# Fitting a nanobody to an arginine-rich patch of a DNA repair enzyme

Arginine is an awkward neighbour: its tip is positively charged and seeks hydrogen bonds, while its stem is greasy. Our site, on methylated-DNA--[protein]-cysteine S-methyltransferase from Actinomycetes, scatters arginines among alanines, glycines and aromatic rings. A binder has to accommodate both kinds of chemistry at close quarters.

Every structure here is computed, and each edit's effect is deduced from the modelled interface rather than measured.

Target sequence: MHSTITTPDGPFTIIADDRWVLASGWTADPKALGGLIHPRLRAGLQPTGAELVMRQAVEAVDAYYAGDVEAPSTVPVRQQSGPYRERAWETLRLVKPGNPVSYTEFAQRSGSPAAVRAAAGACARNAAALFVPCHRVLRADGTLGGFRYGPELKRRLLDRELR

Starting nanobody: EVQLVESGGGLVQAGGFLRLSCELRGSTFDVFDMAWFRQAPGKEREFVAGMSIIAHYAEFVKGRFTISRDNAKSTVYLQMSSLKPEDTAIYFCARSDLFFGSFRAEEMDYWGRGTQVTVSS

Structure prediction before any mutation:
Amino acid sequence: MHSTITTPDGPFTIIADDRWVLASGWTADPKALGGLIHPRLRAGLQPTGAELVMRQAVEAVDAYYAGDVEAPSTVPVRQQSGPYRERAWETLRLVKPGNPVSYTEFAQRSGSPAAVRAAAGACARNAAALFVPCHRVLRADGTLGGFRYGPELKRRLLDRELR
Amino acid sequence: EVQLVESGGGLVQAGGFLRLSCELRGSTFDVFDMAWFRQAPGKEREFVAGMSIIAHYAEFVKGRFTISRDNAKSTVYLQMSSLKPEDTAIYFCARSDLFFGSFRAEEMDYWGRGTQVTVSS
Repeated sequence: MHSTITTPDGPFTIIADDRWVLASGWTADPKALGGLIHPRLRAGLQPTGAELVMRQAVEAVDAYYAGDVEAPSTVPVRQQSGPYRERAWETLRLVKPGNPVSYTEFAQRSGSPAAVRAAAGACARNAAALFVPCHRVLRADGTLGGFRYGPELKRRLLDRELR
Repeated sequence: EVQLVESGGGLVQAGGFLRLSCELRGSTFDVFDMAWFRQAPGKEREFVAGMSIIAHYAEFVKGRFTISRDNAKSTVYLQMSSLKPEDTAIYFCARSDLFFGSFRAEEMDYWGRGTQVTVSS
């Protein structure tokens, strides 16, 4: 089940099953977004049956843009990969709005300070933007680093979370 | 092994158009960004256009070039229109596996050999 909503940053699409948000991002293209979901999770998707999770997710995005920047953190999210990357995504969910971290610090929090490239890979492969806040990871020199939806949007999200 | 193979370059008059293709070989099942860079003689490689889930464009080419991606054919395209002599360069396809949406040359993991585009006045 997918839904696209209008936000101040443009269309935002959410893909969910009956229990979890599986993907989300600033695009109106649910097919491209669905390609980010692990095939095993994608195989369980149905056209209907996700109404409760979808309502929770949509309400959280609306609340985020209305000033409740912590609202996305309560939405149930599921992503599948190897143990390190799944732990890194769990760690990302703990990064508070207004308190971004460097790739090095994120790697340390994810259990291995030497694994900066693997930590960057977790950010790159995050299918559930906003709900898993990969936009809160920056380069050590203060530059933005990677963000699938572009540096201008990454800056706007970070600025909103300082308010 | 990942290989990127560009095609579609050539000689064209100013105001003309070209379509560049970049075929990805040795593909993986993972997610990655694709980008086009260019390098004119005596200059550094510069970003032209990139495709993640959405398209990204350098300021100097906005409105003239369109990037697209056909995952079924493992191919990325750069449709170039309103070409200018200043667009003359070797165009490189690149792939990033880690730093999506940033499109820095030093952060690209794989490069093609390049295809020459020459725009005559």

Numbering runs sequentially along each chain, without an antibody numbering scheme. The nanobody begins with CDR1 beside target L36 and R125, CDR2 against target R148 and Y149, and CDR3 stretching across target R117, A120 and R139. All edits are to the binder, and each trial builds on the incumbent, the best design so far.

## Trial 1: R104Y

Problem: With R104Y, is the binder predicted to become less sticky toward the target?

Solution: Yes, much less sticky. R104 in CDR3 rests against target R139, positive charge beside positive charge. Tyrosine would remove that repulsion, yet the variant has no reliable docked position. The contacts do not explain why, and the starting design stays.

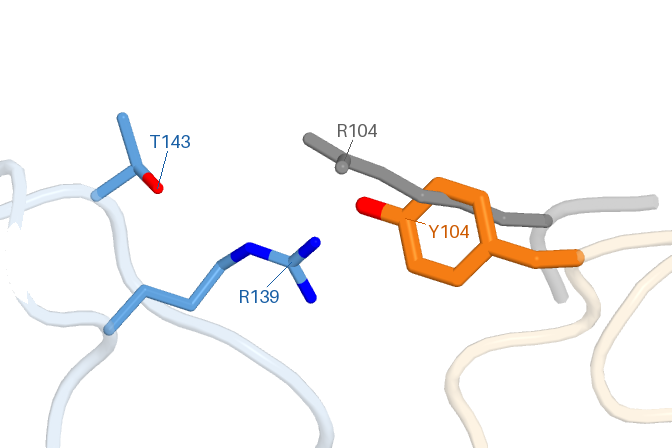
R104Y near target R139 and T143, with the old side chain gray, the new one orange and target residues blue. In every panel, a dashed line is a polar contact in that particular model; some don't hold up in repeat predictions, and the text doesn't count them.

## Trial 2: D30L

Problem: Does the D30L variant show enhanced predicted affinity over the incumbent?

Solution: No, greatly diminished. D30 in CDR1 lies against target R125 and forms a salt bridge with it. With leucine, the binder cannot be placed with confidence. A purely greasy side chain may be ill suited to this polar spot, so D30 stays.

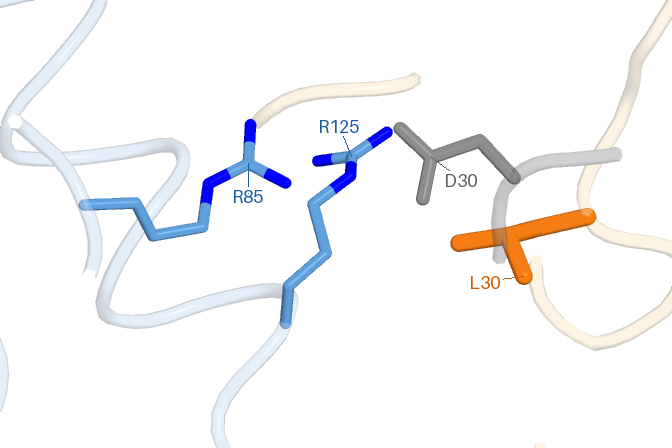
D30L with target R85 and R125, the variant laid onto the earlier design's pose.

## Trial 3: H56F

Problem: Does H56F help, hurt or leave predicted binding alone?

Solution: It helps. H56 in CDR2 hydrogen-bonds to the backbone of target R148 and leans on Y149. Phenylalanine gives up the bond, keeps Y149 and reaches G150. Glycine leaves its backbone exposed for a flat ring to cover, and that nonpolar contact seems to outweigh the lost bond. H56F joins the incumbent.

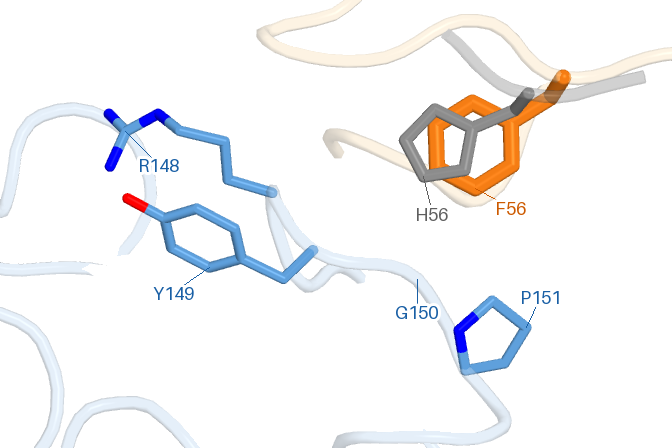
H56F beside target R148, Y149, G150 and P151.

## Trial 4: F29Y+F99A

Problem: How does F29Y+F99A alter modelled recognition of the target?

Solution: Recognition worsens sharply, and no dependable pose emerges. F29 in CDR1 has no steady target contact, whereas F99 in CDR3 sits against target Y103 and A120. Alanine removes that ring, making it the likelier culprit, though F29Y could disturb its own loop. Neither edit is kept.

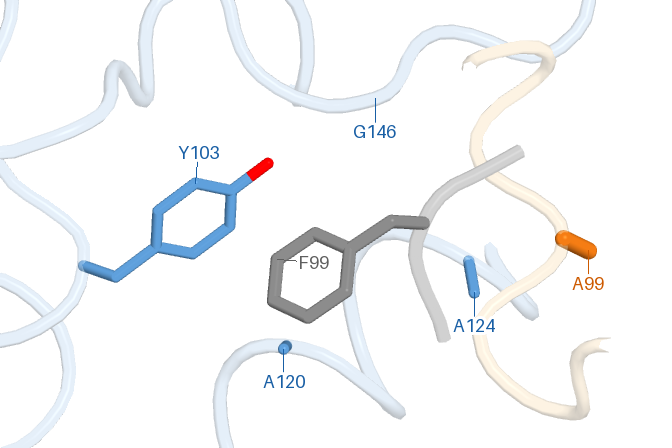
F99A with target Y103, A120, A124 and G146, the variant laid onto the earlier design's pose.

## Trial 5: L98Q

Problem: Which is predicted to bind more tightly, the L98Q variant or the incumbent?

Solution: The incumbent. L98 in CDR3 nestles against target R117 and A120. Glutamine retains R117 and adds a hydrogen bond to the backbone of target G121, but loses A120. Burying a polar amide costs it its water partners, and the new bond apparently cannot repay both that and the lost packing.

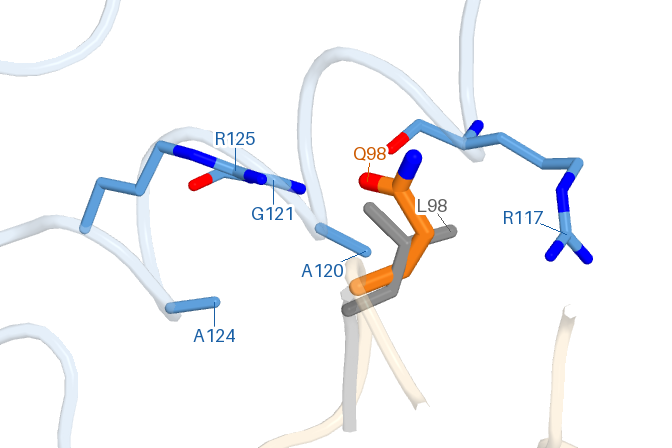
L98Q among target R117, A120, G121, A124 and R125.

## Trial 6: L98E+F100D

Problem: Does L98E+F100D make the modelled binder less sticky?

Solution: Yes, far less, with no convincing pose. Besides replacing L98 at target R117 and A120, the pair removes CDR3's F100, which touches target A124 and R148 and makes a backbone hydrogen bond with F147. Acids might seem natural among arginines, but these displace hydrophobic packing, which probably matters more here. The blame cannot be divided, and both are dropped.

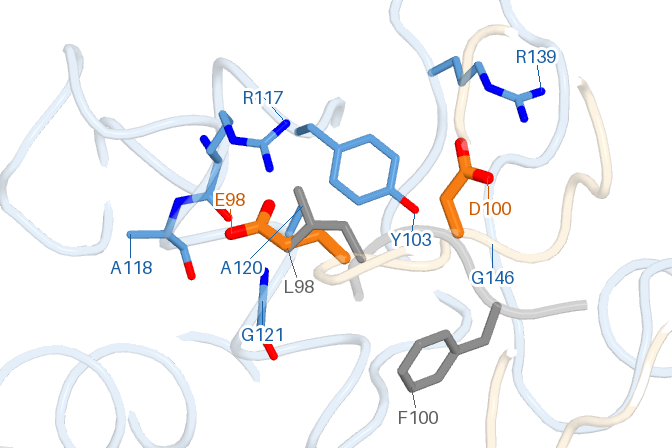
L98E+F100D near target Y103, R117, A120 and R139, the variant laid onto the earlier design's pose.

## Trial 7: S52T+F99Y

Problem: Is affinity expected to rise above the incumbent's with S52T+F99Y?

Solution: Yes, it is enhanced. S52 in CDR2 only grazes target R148, while threonine, with its extra methyl, settles against it and hydrogen-bonds to its backbone. Y99 preserves the ring's contacts with target Y103 and A120.

There are apparent costs at target R125: binder D30 loses its packing, V31 loses its backbone hydrogen bond, and R95 brings a like charge close. The new T52 contacts offer a plausible reason for the net gain, but neither edit is tested alone. Both enter the incumbent.

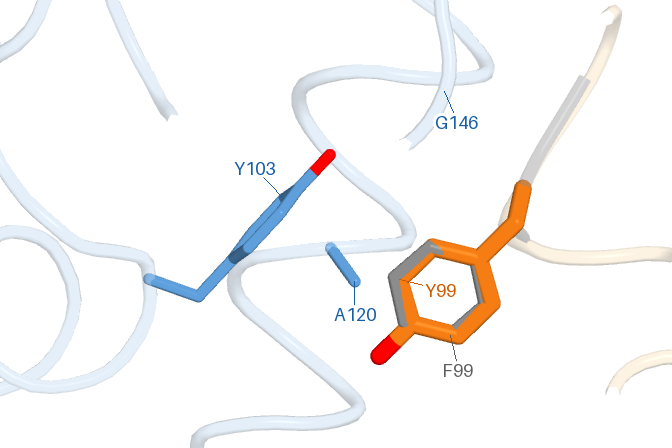
F99Y beside target Y103, A120 and G146.

## Trial 8: I54V

Problem: Would you rate I54V as helpful, harmful or neutral for predicted binding?

Solution: Neutral. I54 in CDR2 rests on target Y149, and the shorter valine merely brushes W26, R148 and Y149. That close contact seems to contribute little, perhaps because binder I53 and F56 also cover Y149. The incumbent keeps I54.

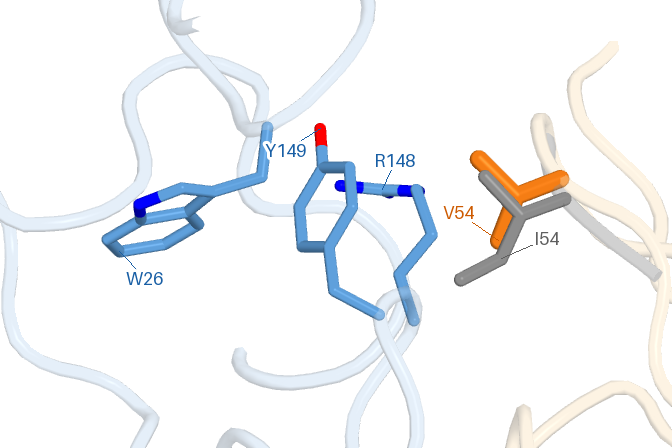
I54V near target W26, R148 and Y149.

## Trial 9: F32N

Problem: What does F32N do to recognition in the model?

Solution: Recognition is essentially unchanged. Binder F32 in CDR1 skims target A32 and L36, and asparagine makes no lasting contact. Binder I53 also slips off target T27. The ring appears peripheral to the interface, but removing it gains nothing, so it stays.

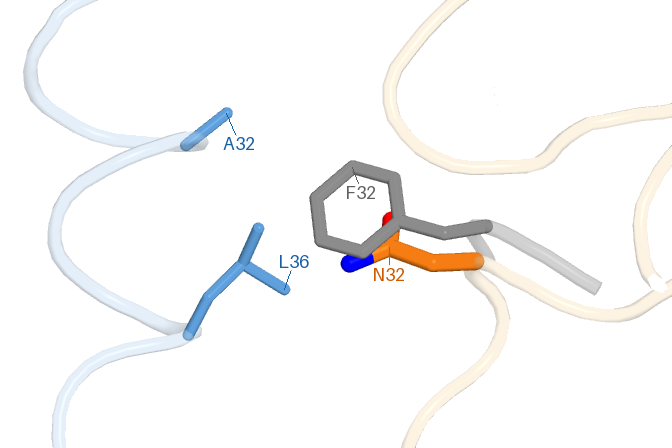
Binder F32N near target A32 and L36.

## Trial 10: L98G+E107D

Problem: Between L98G+E107D and the incumbent, which has the tighter computed binding?

Solution: The incumbent, by a wide margin. Glycine trades leucine's snug fit against target R117 and A120 for glancing contacts along that helix, and binder D97 loses its backbone hydrogen bond to target R125. In CDR3, D107 keeps the salt bridge E107 makes with target R139. Lost packing and a floppier loop make L98G the suspect, though this pair alone cannot establish that.

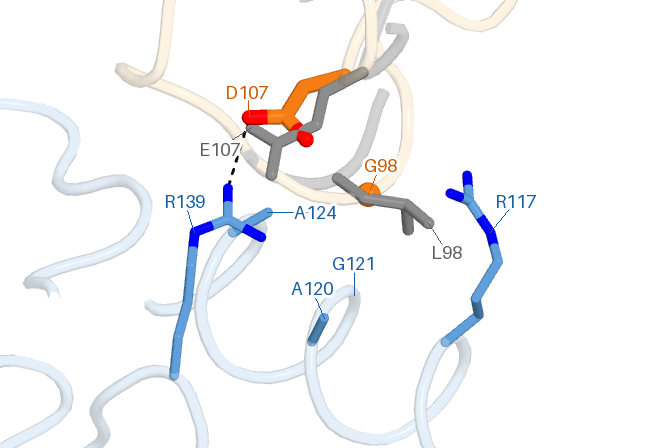
L98G+E107D with target R117, A120, G121, A124 and R139.

## Trial 11: I53V+Y99L

Problem: Should we expect a less sticky binder from I53V+Y99L?

Solution: Yes, markedly less sticky. I53 in CDR2 spans target T27, A32, R148 and Y149, while valine holds only T27 and R148. L99 leaves target Y103 and A120 for A124 and R148. Binder D97 also loses its bond to target R125, and R104 its packing against R139. Both edits stay hydrophobic, which suggests that size and shape matter, though either could drive the loss. The incumbent stands.

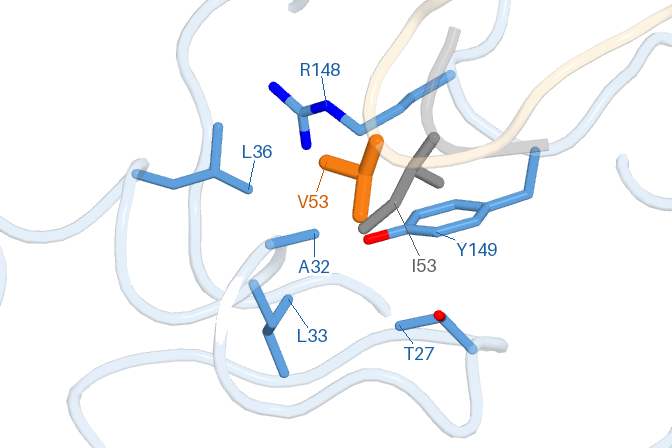
I53V among target T27, A32, L33, L36, R148 and Y149.

## Trial 12: E107D

Problem: Does E107D alone enhance predicted affinity over the incumbent?

Solution: Yes, it does. The salt bridge to target R139 survives on a side chain one carbon shorter. Elsewhere, binder V31 regains its backbone hydrogen bond to target R125, I53 reaches target L36, and R104 stops pressing on R139. The shorter link may seat the whole binder a little differently. E107D is carried forward, and its result points to L98G as the problem in trial 10.

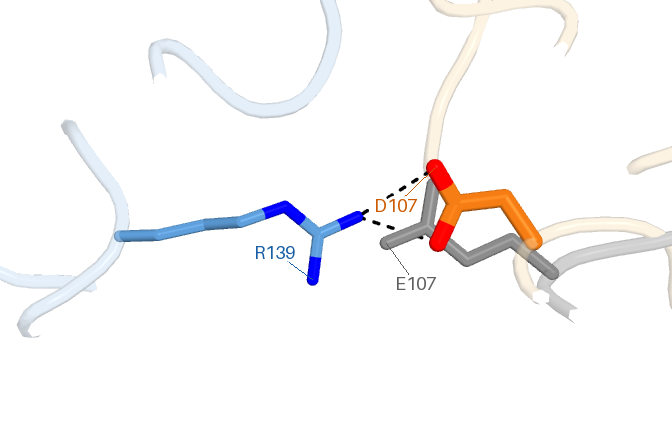
E107D beside target R139.

## Trial 13: L98R+F100L

Problem: In the prediction, does L98R+F100L help, hurt or make no difference?

Solution: It hurts badly. R98 still touches target R117 and A120, but sets a positive charge beside R117. L100 retains the contact with target A124 and the backbone bond to F147. Binder D97 gains a salt bridge to target R125, while V31 loses its bond there and I53 leaves target L36. Repulsion is a plausible cause, though the missing ring at 100 may contribute. Both edits are discarded.

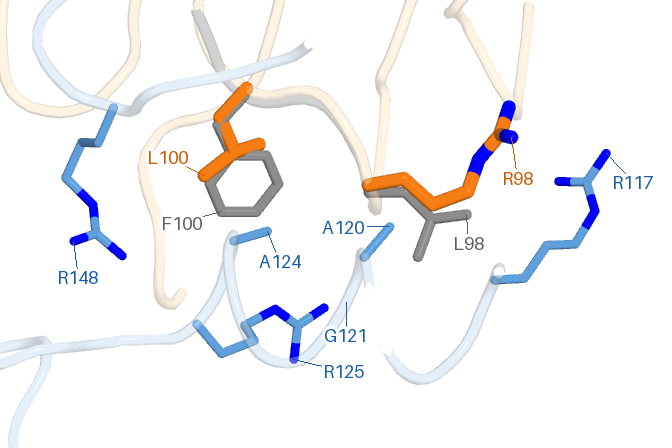
L98R+F100L among target R117, A120, G121, A124, R125 and R148.

## Trial 14: D30H

Problem: How does D30H change the way the binder is predicted to recognise the target?

Solution: Recognition is about the same. Histidine gives up the salt bridge to target R125 and finds no steady partner, and binder V31 loses its contacts with target L36 and R125. The bridge thus looks dispensable here. Leucine's poor showing in trial 2 may reflect its greasiness or the earlier design it was tried in. D30 remains.

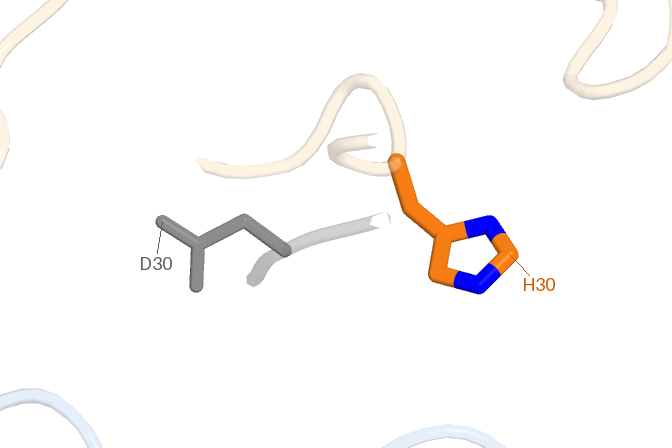
D30H, with the old binder laid onto the new pose and no target residue close enough to draw.

## Trial 15: F29L+Y99R

Problem: Compare F29L+Y99R with the incumbent: which is expected to hold the target more tightly?

Solution: The incumbent, by far. Neither residue at binder position 29 makes steady contact. Y99, by now against target Y103, A120 and R139, gives way to an arginine that loses this packing and puts a like charge near R139. Binder L98 leaves target A120, and V31 swaps its hydrogen bond to target R125 for simple contact. Y99R is the likelier cause, although an indirect effect of F29L is possible.

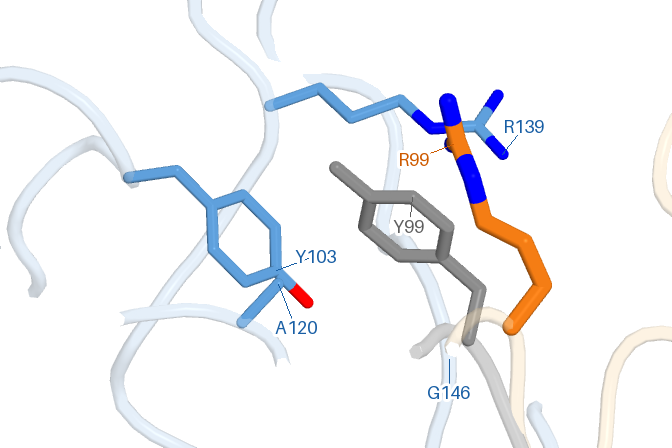
Y99R near target Y103, A120, R139 and G146.

## Trial 16: S102Y+R104Y

Problem: With S102Y+R104Y, does the binder lose stickiness in the model?

Solution: Yes, a great deal, and its placement becomes uncertain. S102 in CDR3 lightly touches target G145, and R104 remains near the like charge of target R139. R104Y alone had a similar effect in trial 1, so it may suffice here, leaving S102Y's role unknown. Neither is kept.

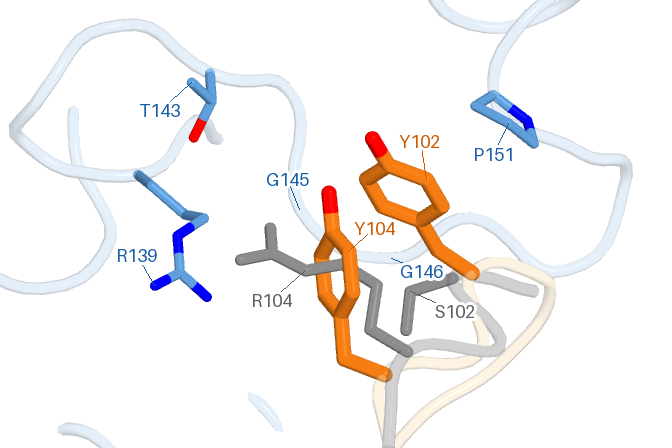
S102Y+R104Y near target R139, T143, G145, G146 and P151, the main target residues drawn.

## What this target wants

The best design is the incumbent from trial 12, carrying S52T+H56F+F99Y+E107D. Its predicted binding is far better than the starting design's, and its modelled interface is moderately confident.

Final nanobody: EVQLVESGGGLVQAGGFLRLSCELRGSTFDVFDMAWFRQAPGKEREFVAGMTIIAFYAEFVKGRFTISRDNAKSTVYLQMSSLKPEDTAIYFCARSDLYFGSFRAEDMDYWGRGTQVTVSS

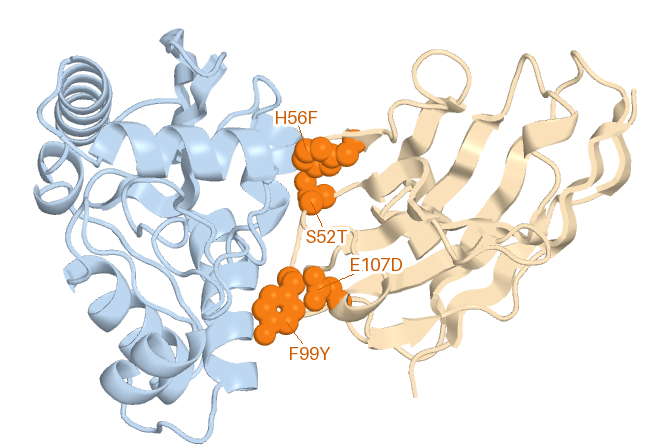
The whole final complex, with the target pale blue, the binder pale orange and side chains that differ from the start as orange spheres.

The predictions favor a hydrophobic centre in CDR3: leucine at 98 against target R117 and A120, and an aromatic ring at 99 against target Y103 and A120. F100, on target A124, is worth retaining, although it is only ever changed alongside position 98. In CDR2 they favor phenylalanine at 56 over target Y149 and G150, with T52 at target R148 and the broadly contacting I53 supported only by paired edits.

Around that centre, acids meet the target's arginines. Aspartate is preferred to glutamate at 107, facing R139, while the untested D109 pairs with R117. Binder positions 32 and 54 tolerate the smaller residues tried, and position 30 accepts histidine.

The predictions argue against polar, charged or absent side chains at 98, losing the ring at 99, and leucine at 30. They also disfavor tyrosine at 104, even though the arginine it replaces sits beside a like charge.